Biochemist: What surface of the target does this nanobody cover?

Structural biologist: It covers exposed strands and loops bearing hydrophobic side chains, and an acidic helical stretch beside them. The target is a DUF402 domain-containing protein from Actinomycetes. All structures and outcomes here are computed rather than measured, and may be mistaken.

Biochemist: I number each chain sequentially, without an antibody scheme.

The target: MESGAAIRVEMTKWGDRPHWEYDGVYLGSDEHGEWLGFPVGTHYRRPGLDFVATFDGVTLVPAGGAAHLAAFNDERAKAAVYVDMTTPAAWEGHVLRSVDLDLDVVKLQDGTVYLDDEDEFAEHRVAYGYPDDVVAMAEASAASVLAAVTQGAAPYDGSAERWLGELALRRR

The starting nanobody: QVQLQESGGGLVQAGGSLRLSCAASGNISRNIDIGWYRQAPGKEREFVAAILKTMGNVYADSVKGRFTISRDNAKNTVYLQMNSLKPEDTAVYYCASKNDDYWGQGTQVTVSS

Co-folded model of the target and the binder:
């Protein structure tokens, strides 16, 4: 996929339930995976809520089919890093699809890191009927990501700064 | 399981103010996304304001500058301060959690000319 190509992210909840949809730009790839850009003005939409972002963000689609999507936001966002535990994302043309599995790892601008939405995960695994292997995958990915973000291990070591810079240059 | 309870609605003259409260109880995750929605008679429910983990406070264009959302974590309560109220703000106001999994019963706000 060429740098600057228009892309769409379509996230669902388990069972093909609608969740977030938004448009962005393909930036490129590196050893960590593929990088997508979502500049100021991106319209994030889900049932019952939509807003226009006041920050730049880039999202890593990890290489090797990892069970998460990692967002890195500039200083205008509340969360500097926001990692969704998901089924491995897949491209259908220029549409990236994944299933949100509730668990999130959040790093705030002040450096505070935490795992979030464990109560939602506990409820949905029953209510939506997550298979045991999906539960295990989500929990393993969450633990691995939490450790990596807390320790500042790659790609949470500043690797996103290049891509945020490239996104900022594309605005002009 | 999360339970949400709205309060603070009422009748107010145009230009006036009200403060709505959304008390949350039950098994609450840290920094839960909580928002306010409203539904006027014969209209679809619409977004008003929310506190999001990624962006912080967000507002619908129709209320920006007039409404302020805030949170008191010690009380597990989210507030909607509504200033400069207009007749168009008349609606039942609901609070809801992330992905609309949990909703309150609603509180009526009526703004008279």
């Amino acid at each position: 996929m060429e740098s600057g190509a228009a892309i769409r992210v379509e996230m669902t909840k388990w069972g093909d339930r609608p969740h977030w949809e938004y448009d962005g730009v393909y930036l490129g790839s590196d050893e960590h995976g593929e990088w997508l850009g979502f500049p100021v003005g991106t319209h994030y939409r889900r049932p019952g809520l939509d807003f226009v972002a006041t920050f730049d963000g880039v999202t890593l689609v990890p290489a090797g089919g990892a069970a998460h999507l990692a967002a890195f936001n500039d200083e205008r966002a509340k969360a500097a890093v926001y990692v969704d535990m998901t089924t491995p994302a897949a491209w259908e043309g220029h549409v990236l699809r994944s299933v949100d599995l509730d668990l999130d790892v959040v790093k705030l601008q002040d450096g505070t890191v935490y795992l979030d939405d464990e109560d939602e995960f506990a409820e949905h695994r029953v209510a939506y009927g997550y298979p045991d292997d999906v539960v295990a995958m989500a929990e393993a990915s969450a633990a691995s990501v939490l450790a990596a973000v807390t320790q500042g291990a790659a790609p949470y070591d500043g690797s996103a700064e290049r891509w945020l810079g490239e996104l900022a240059l594309r605005r002009r | 399981q999360v339970q949400l309870q709205e309060s603070g609605g009422g009748l107010v003259q145009a230009g006036g103010s009200l403060r709505l409260s959304c008390a949350a109880s039950g098994n609450i995750s840290r920094n839960i996304d909580i928002g306010w929605y409203r539904q006027a008679p014969g209209k679809e429910r619409e977004f008003v304001a929310a506190i999001l983990k990624t962006m912080g406070n967000v507002y619908a264009d129709s209320v920006k500058g007039r409404f302020t959302i805030s949170r008191d974590n010690a009380k597990n309560t989210v507030y909607l301060q509504m200033n400069s109220l207009k007749p168009e703000d008349t609606a039942v106001y609901y609070c809801a959690s992330k992905n609309d999994d949990y909703w309150g019963q609603g509180t009526q706000v009526t703004v008279s000319s």

What happens with aspartate in place of the binder's Thr54, in CDR2?

Structural biologist: The design ranks lower. Threonine packs against the target's Tyr82 and makes backbone hydrogen bonds with Lys78 and Ala79. With aspartate, the model cannot place the binder reliably; partly burying a charge there may be costly.

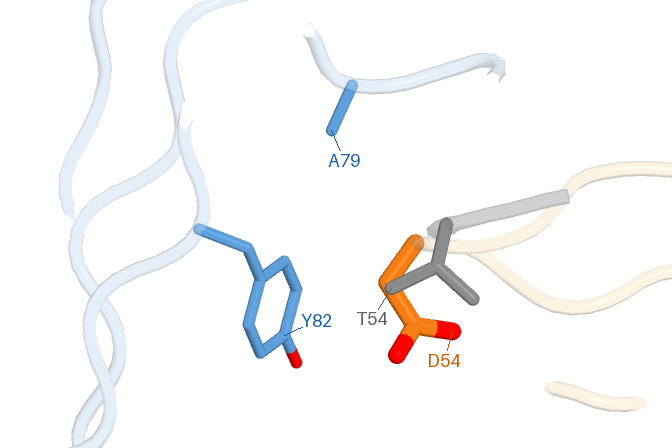
Aspartate in place of binder Thr54 near target Ala79 and Tyr82, with the old side chain gray, the new one orange and target residues blue. Throughout, dashed lines are the polar contacts of just the one model drawn; a bond that most other predictions lack is treated as absent in the text.

Biochemist: And glutamate in place of Asp101, in CDR3?

Structural biologist: Computed binding goes up sharply, making this the incumbent. Aspartate hydrogen-bonds to the target's His124. Glutamate keeps that bond, packs against the histidine and also bonds to Tyr128. Both sit near the target's like-charged Glu120, so the extra reach probably explains the gain.

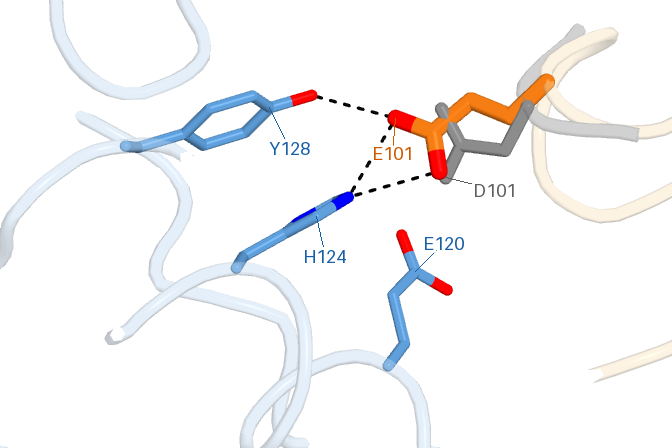
Glutamate in place of Asp101, with target Glu120, His124 and Tyr128.

Biochemist: What about isoleucine in place of that Glu101?

Structural biologist: It ranks far lower. Isoleucine rests against the target's Glu120 but cannot hydrogen-bond to His124 or Tyr128. Those bonds seem to be worth more than relief from charge repulsion.

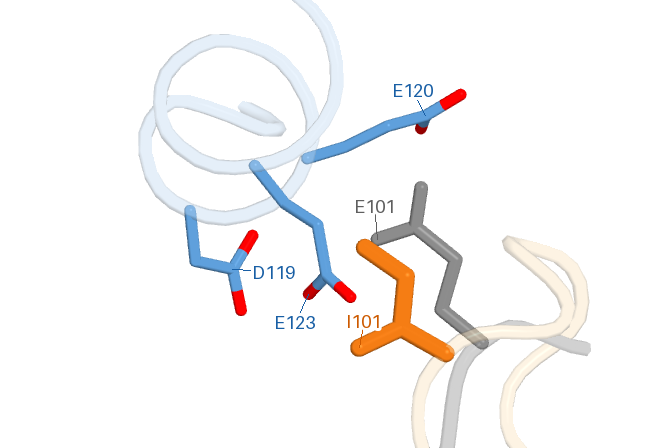
Isoleucine in place of Glu101, with target Asp119, Glu120 and Glu123 and the old binder laid onto the new pose.

Biochemist: Suppose CDR3 has glycine in place of Asp100, glutamine in place of Glu101 and valine in place of Tyr102?

Structural biologist: The predicted effect is strongly negative. The old side chains make a salt bridge to the target's Arg46 and hydrogen bonds to His124, Tyr128 and Glu123. No dependable pose emerges without them, and no single mutation can be blamed.

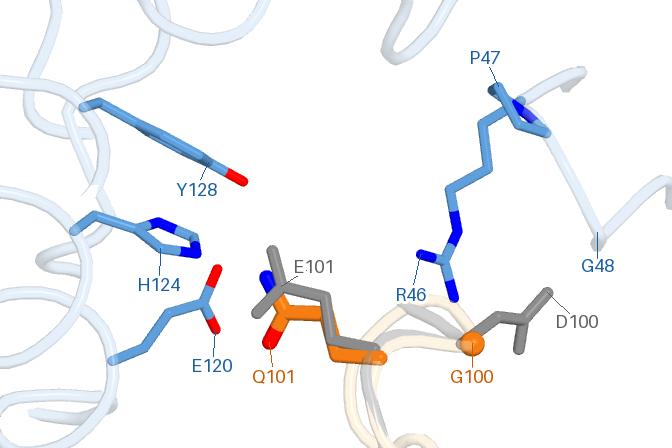
Glycine in place of Asp100 and glutamine in place of Glu101, near target Arg46, His124 and Tyr128.

Biochemist: How about serine in place of CDR2's Met55, with serine in place of Asp100?

Structural biologist: Computed binding goes down. Methionine lies along the target from Phe51 to Phe55, whereas serine reaches only Phe51. Ser100 gives up the Arg46 salt bridge and finds no lasting partner. Either loss could matter.

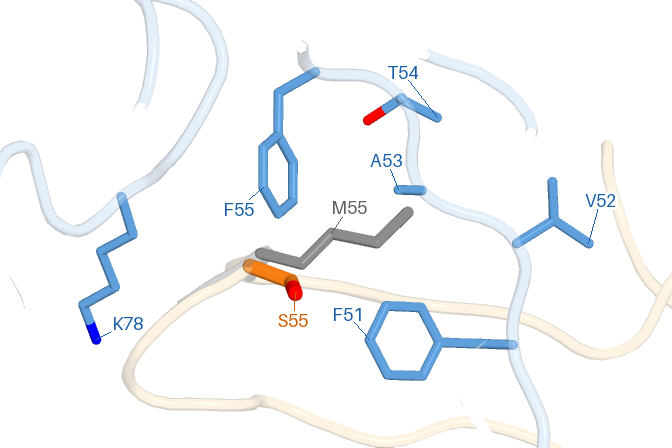
Serine in place of Met55, beside the target stretch from Phe51 to Phe55.

Biochemist: And isoleucine in place of Met55, with glutamine in place of Asp100?

Structural biologist: This pair is also predicted to weaken binding. Isoleucine keeps both target phenylalanines but loses the residues between them, and glutamine trades the salt bridge for contact with Gly48. Preserving the aromatic contacts is apparently not enough here.

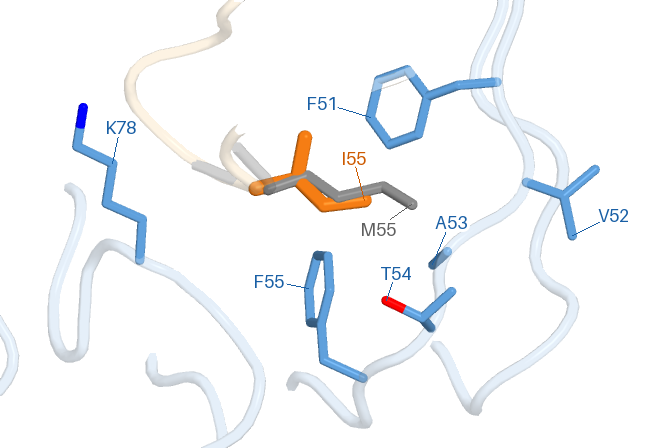
Isoleucine in place of Met55, with target Phe51 through Phe55 and Lys78.

Biochemist: What comes of arginine in place of Lys98 and tryptophan in place of Asp100, both in CDR3?

Structural biologist: The design ranks higher and becomes the incumbent. Lysine forms salt bridges with the target's Asp117 and Asp119; arginine pairs with Asp119 and Glu123 and lies against Glu120. Tryptophan loses the Arg46 bridge but settles on Gly48, where the absence of a side chain may suit a flat ring. The binder's Ser29 and Asn99 also gain hydrogen bonds. The mutations share the credit.

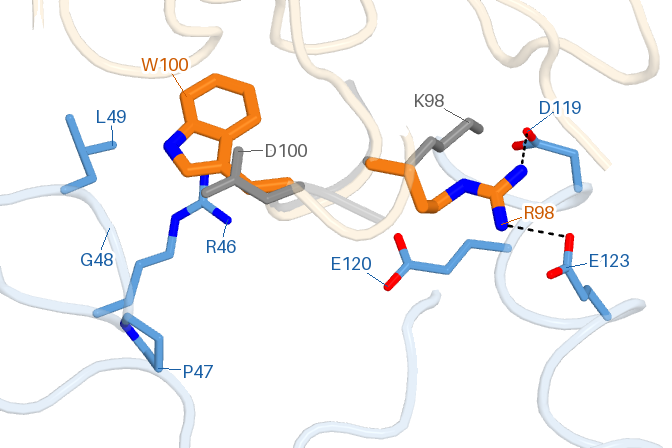
Arginine in place of Lys98 and tryptophan in place of Asp100, with target Arg46, Gly48, Asp119, Glu120 and Glu123.

Biochemist: What does asparagine in place of Leu52 do in CDR2?

Structural biologist: By the model, the design is much less likely to bind. Leucine packs against the target's Leu49 and Phe51, which polar asparagine only grazes. Nearby, the binder's Thr54 loses its hold on Ala79 and Tyr82. This patch appears to need a hydrophobic partner.

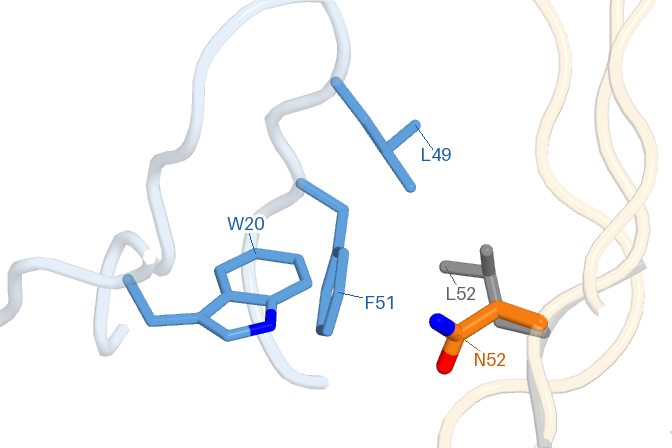
Asparagine in place of Leu52, with target Trp20, Leu49 and Phe51.

Biochemist: Take arginine in place of Asn27 and tyrosine in place of Ile28, in CDR1, plus histidine in place of Glu101.

Structural biologist: Computed binding goes down steeply. Position 27 still only brushes the target's Asp119, while tyrosine gains packing on Glu118 and Asp119. Histidine loses the bonds to His124 and Tyr128, a likely cause given the isoleucine result, although the binder's Ser29 and Asn31 lose contacts too.

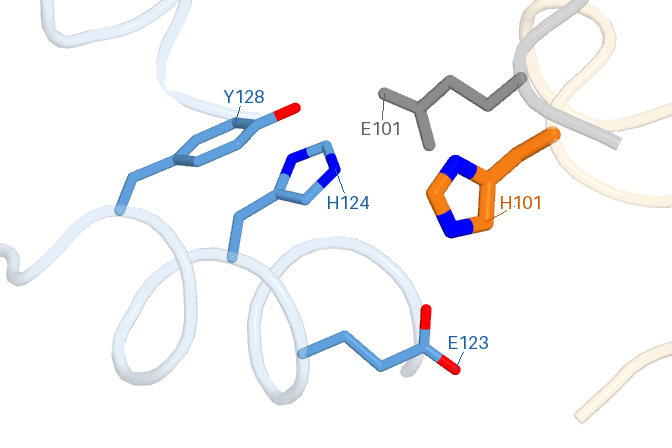
Histidine in place of Glu101, with target Glu123, His124 and Tyr128.

Biochemist: And leucine in place of Ile28, with valine in place of CDR2's Gly56?

Structural biologist: The predicted effect is negative. Both positions hardly meet the target before or after, so their own contacts explain little. Elsewhere the binder's Leu52 slips off Leu49 and its Asn31 off Tyr114, perhaps because the loops shift.

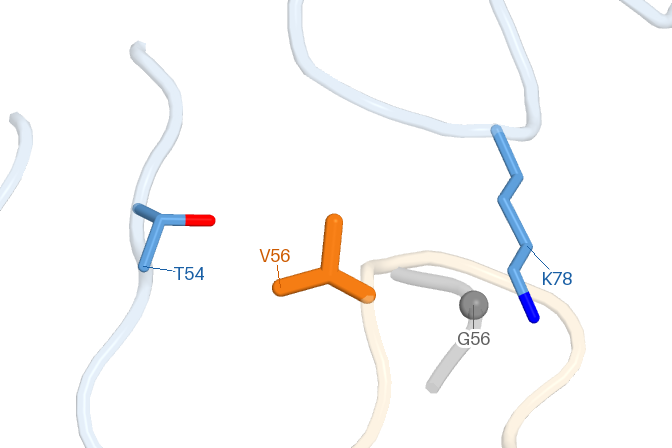
Valine in place of Gly56, near target Thr54 and Lys78.

Biochemist: What about tryptophan in place of CDR1's Ser29, with alanine in place of Leu52?

Structural biologist: That ranks far lower. Serine hydrogen-bonds to the target's Asp116 and Asp119, and leucine covers Leu49 and Phe51. The model is unsure where the mutant sits. Crowding at the aspartates and lost hydrophobic packing are both plausible.

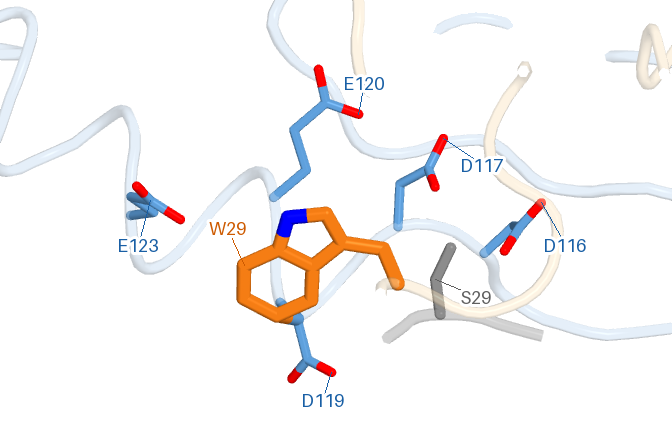
Tryptophan in place of Ser29, near target Asp116, Asp117 and Asp119.

Biochemist: And histidine in place of Asn31, in CDR1?

Structural biologist: It is predicted to strengthen binding, giving a new incumbent. Both side chains pack on and hydrogen-bond to the target's Tyr114, and the binder's Ser29 actually loses a bond to Asp119. The contacts don't explain the gain, though a ring may fit the tyrosine better.

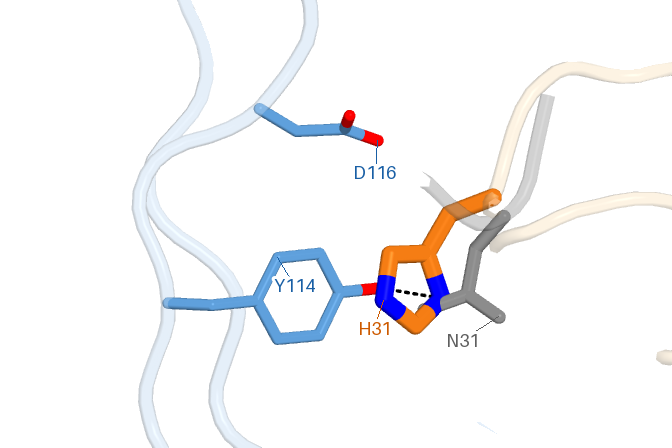
Histidine in place of Asn31, with target Tyr114 and Asp116.

Biochemist: How does aspartate in place of CDR3's Asn99 fare?

Structural biologist: Computed binding is about unchanged, so the incumbent stays. Asparagine hydrogen-bonds to the target's Glu120. Aspartate instead forms salt bridges with Lys13 and Arg46 and packs on His19, but remains near Glu120. Repulsion and the lost bond may cancel the gains.

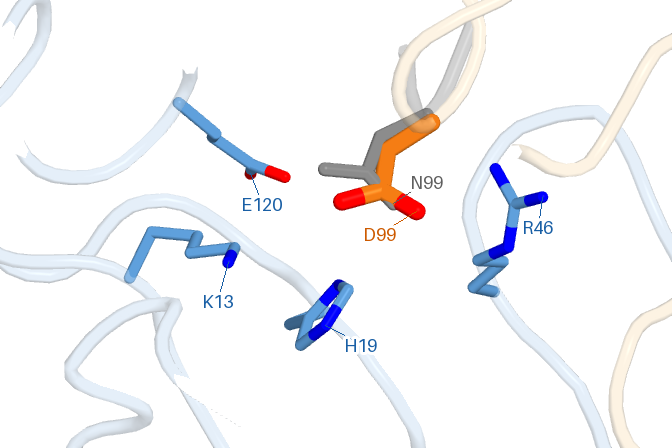
Aspartate in place of Asn99, with target Lys13, His19, Arg46 and Glu120.

Biochemist: Suppose we have arginine in place of Ile28, lysine in place of Arg98 and tryptophan in place of Asn99?

Structural biologist: The model makes this design far less likely to bind. Arg28 packs on the target's Asp119. Lysine keeps the Asp119 salt bridge but not the one to Glu123, and tryptophan exchanges the Glu120 bond for contacts with His19, Trp20 and Arg46. The added packing seemingly cannot offset a weaker grip on the acidic helix, though no mutation is isolated.

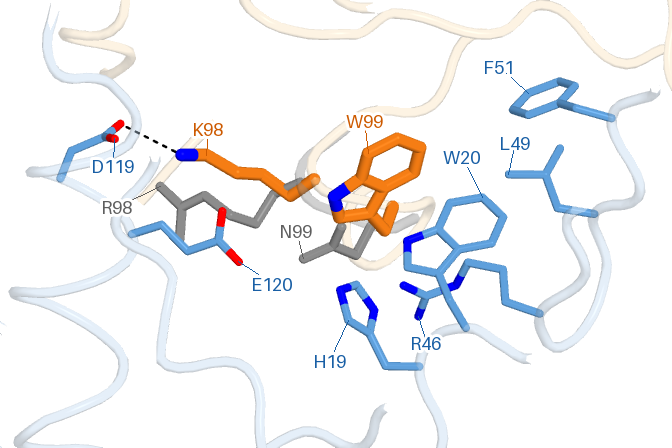
Lysine in place of Arg98 and tryptophan in place of Asn99, with target His19, Trp20, Arg46, Asp119 and Glu120.

Biochemist: And serine in place of Arg98 alone?

Structural biologist: The predicted effect is large and negative. Arginine's salt bridges to the target's Asp119 and Glu123 vanish, as does its packing on Glu120, and serine holds nothing steadily. This suggests the helix needs a long, positive side chain here.

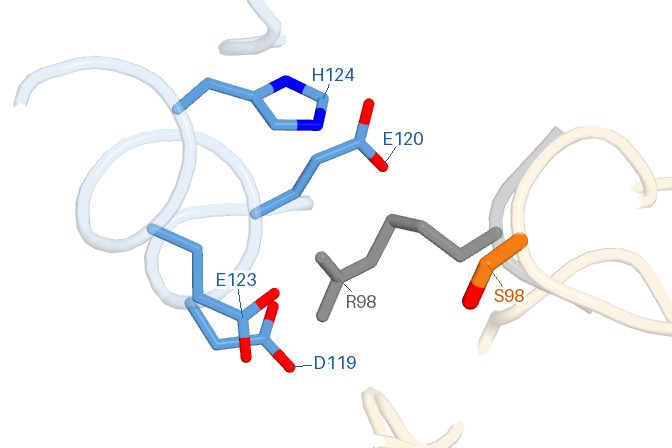
Serine in place of Arg98, with target Asp119, Glu120, Glu123 and His124.

Biochemist: What about alanine in place of CDR1's Ile32, alanine in place of Thr54 and threonine in place of Met55?

Structural biologist: Computed binding goes up, and this becomes the incumbent. Position 32 has no stable target contact either way. Ala54 retains the packing on Tyr82 and the backbone bond to Ala79, while the backbone bond to Lys78 passes to the binder's Thr55. That threonine touches the target's Phe51 and Phe55 but not the residues between. Smaller side chains may seat the loop better, but their contributions cannot be separated.

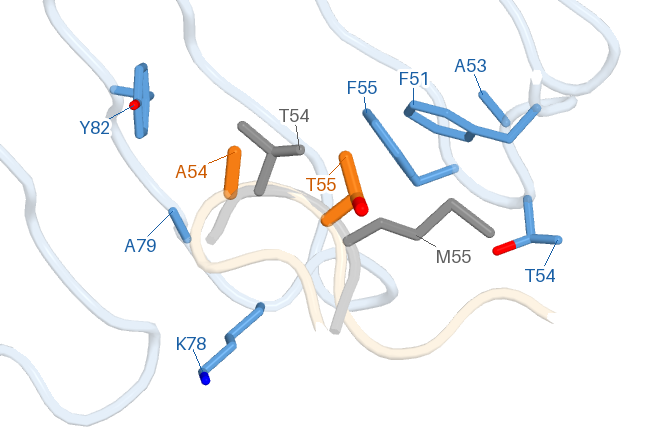
Alanine in place of binder Thr54 and threonine in place of Met55, with target Phe51, Phe55, Lys78, Ala79 and Tyr82.

Biochemist: Which design is best overall?

Structural biologist: This one, which ranks far higher than the start and has a confidently predicted interface. It carries forward His31, Ala32, Ala54, Thr55, Arg98, Trp100 and Glu101.

Its sequence: QVQLQESGGGLVQAGGSLRLSCAASGNISRHADIGWYRQAPGKEREFVAAILKATGNVYADSVKGRFTISRDNAKNTVYLQMNSLKPEDTAVYYCASRNWEYWGQGTQVTVSS

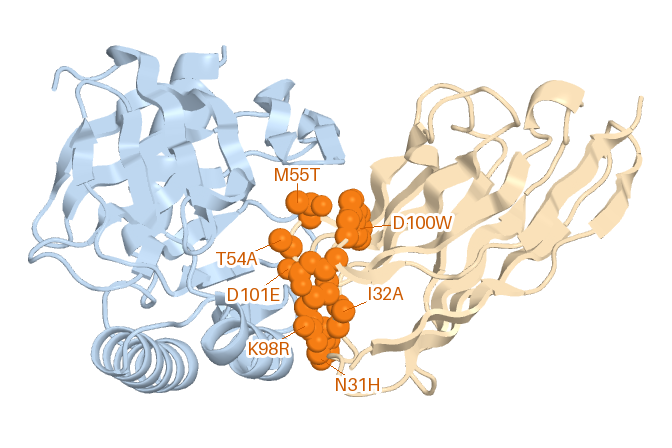
The whole final complex, with the target pale blue, the binder pale orange and side chains that differ from the start as orange spheres.

Biochemist: So what does this target want from a binder?

Structural biologist: At the acidic helix, the predictions favor arginine at binder position 98, facing Asp119 and Glu123, and glutamate at 101, reaching His124 and Tyr128. On the hydrophobic patch they favor leucine at 52, against Leu49 and Phe51, and at 31 they favor histidine against Tyr114. With less certainty, they support tryptophan at 100 and small, uncharged residues at 54 and 55, with backbone bonds to Ala79 and Lys78.

The binder's Lys53, bridging to Asp104, Asp116 and Asp117, and its framework Tyr37 and Phe47, meeting Gly48 and Leu49, persist from the start but are never varied. The predictions argue against aspartate at 54, asparagine at 52, a short neutral side chain at 98, and giving up the hydrogen bonds at 101. Extra salt bridges or packing do not by themselves ensure better computed binding.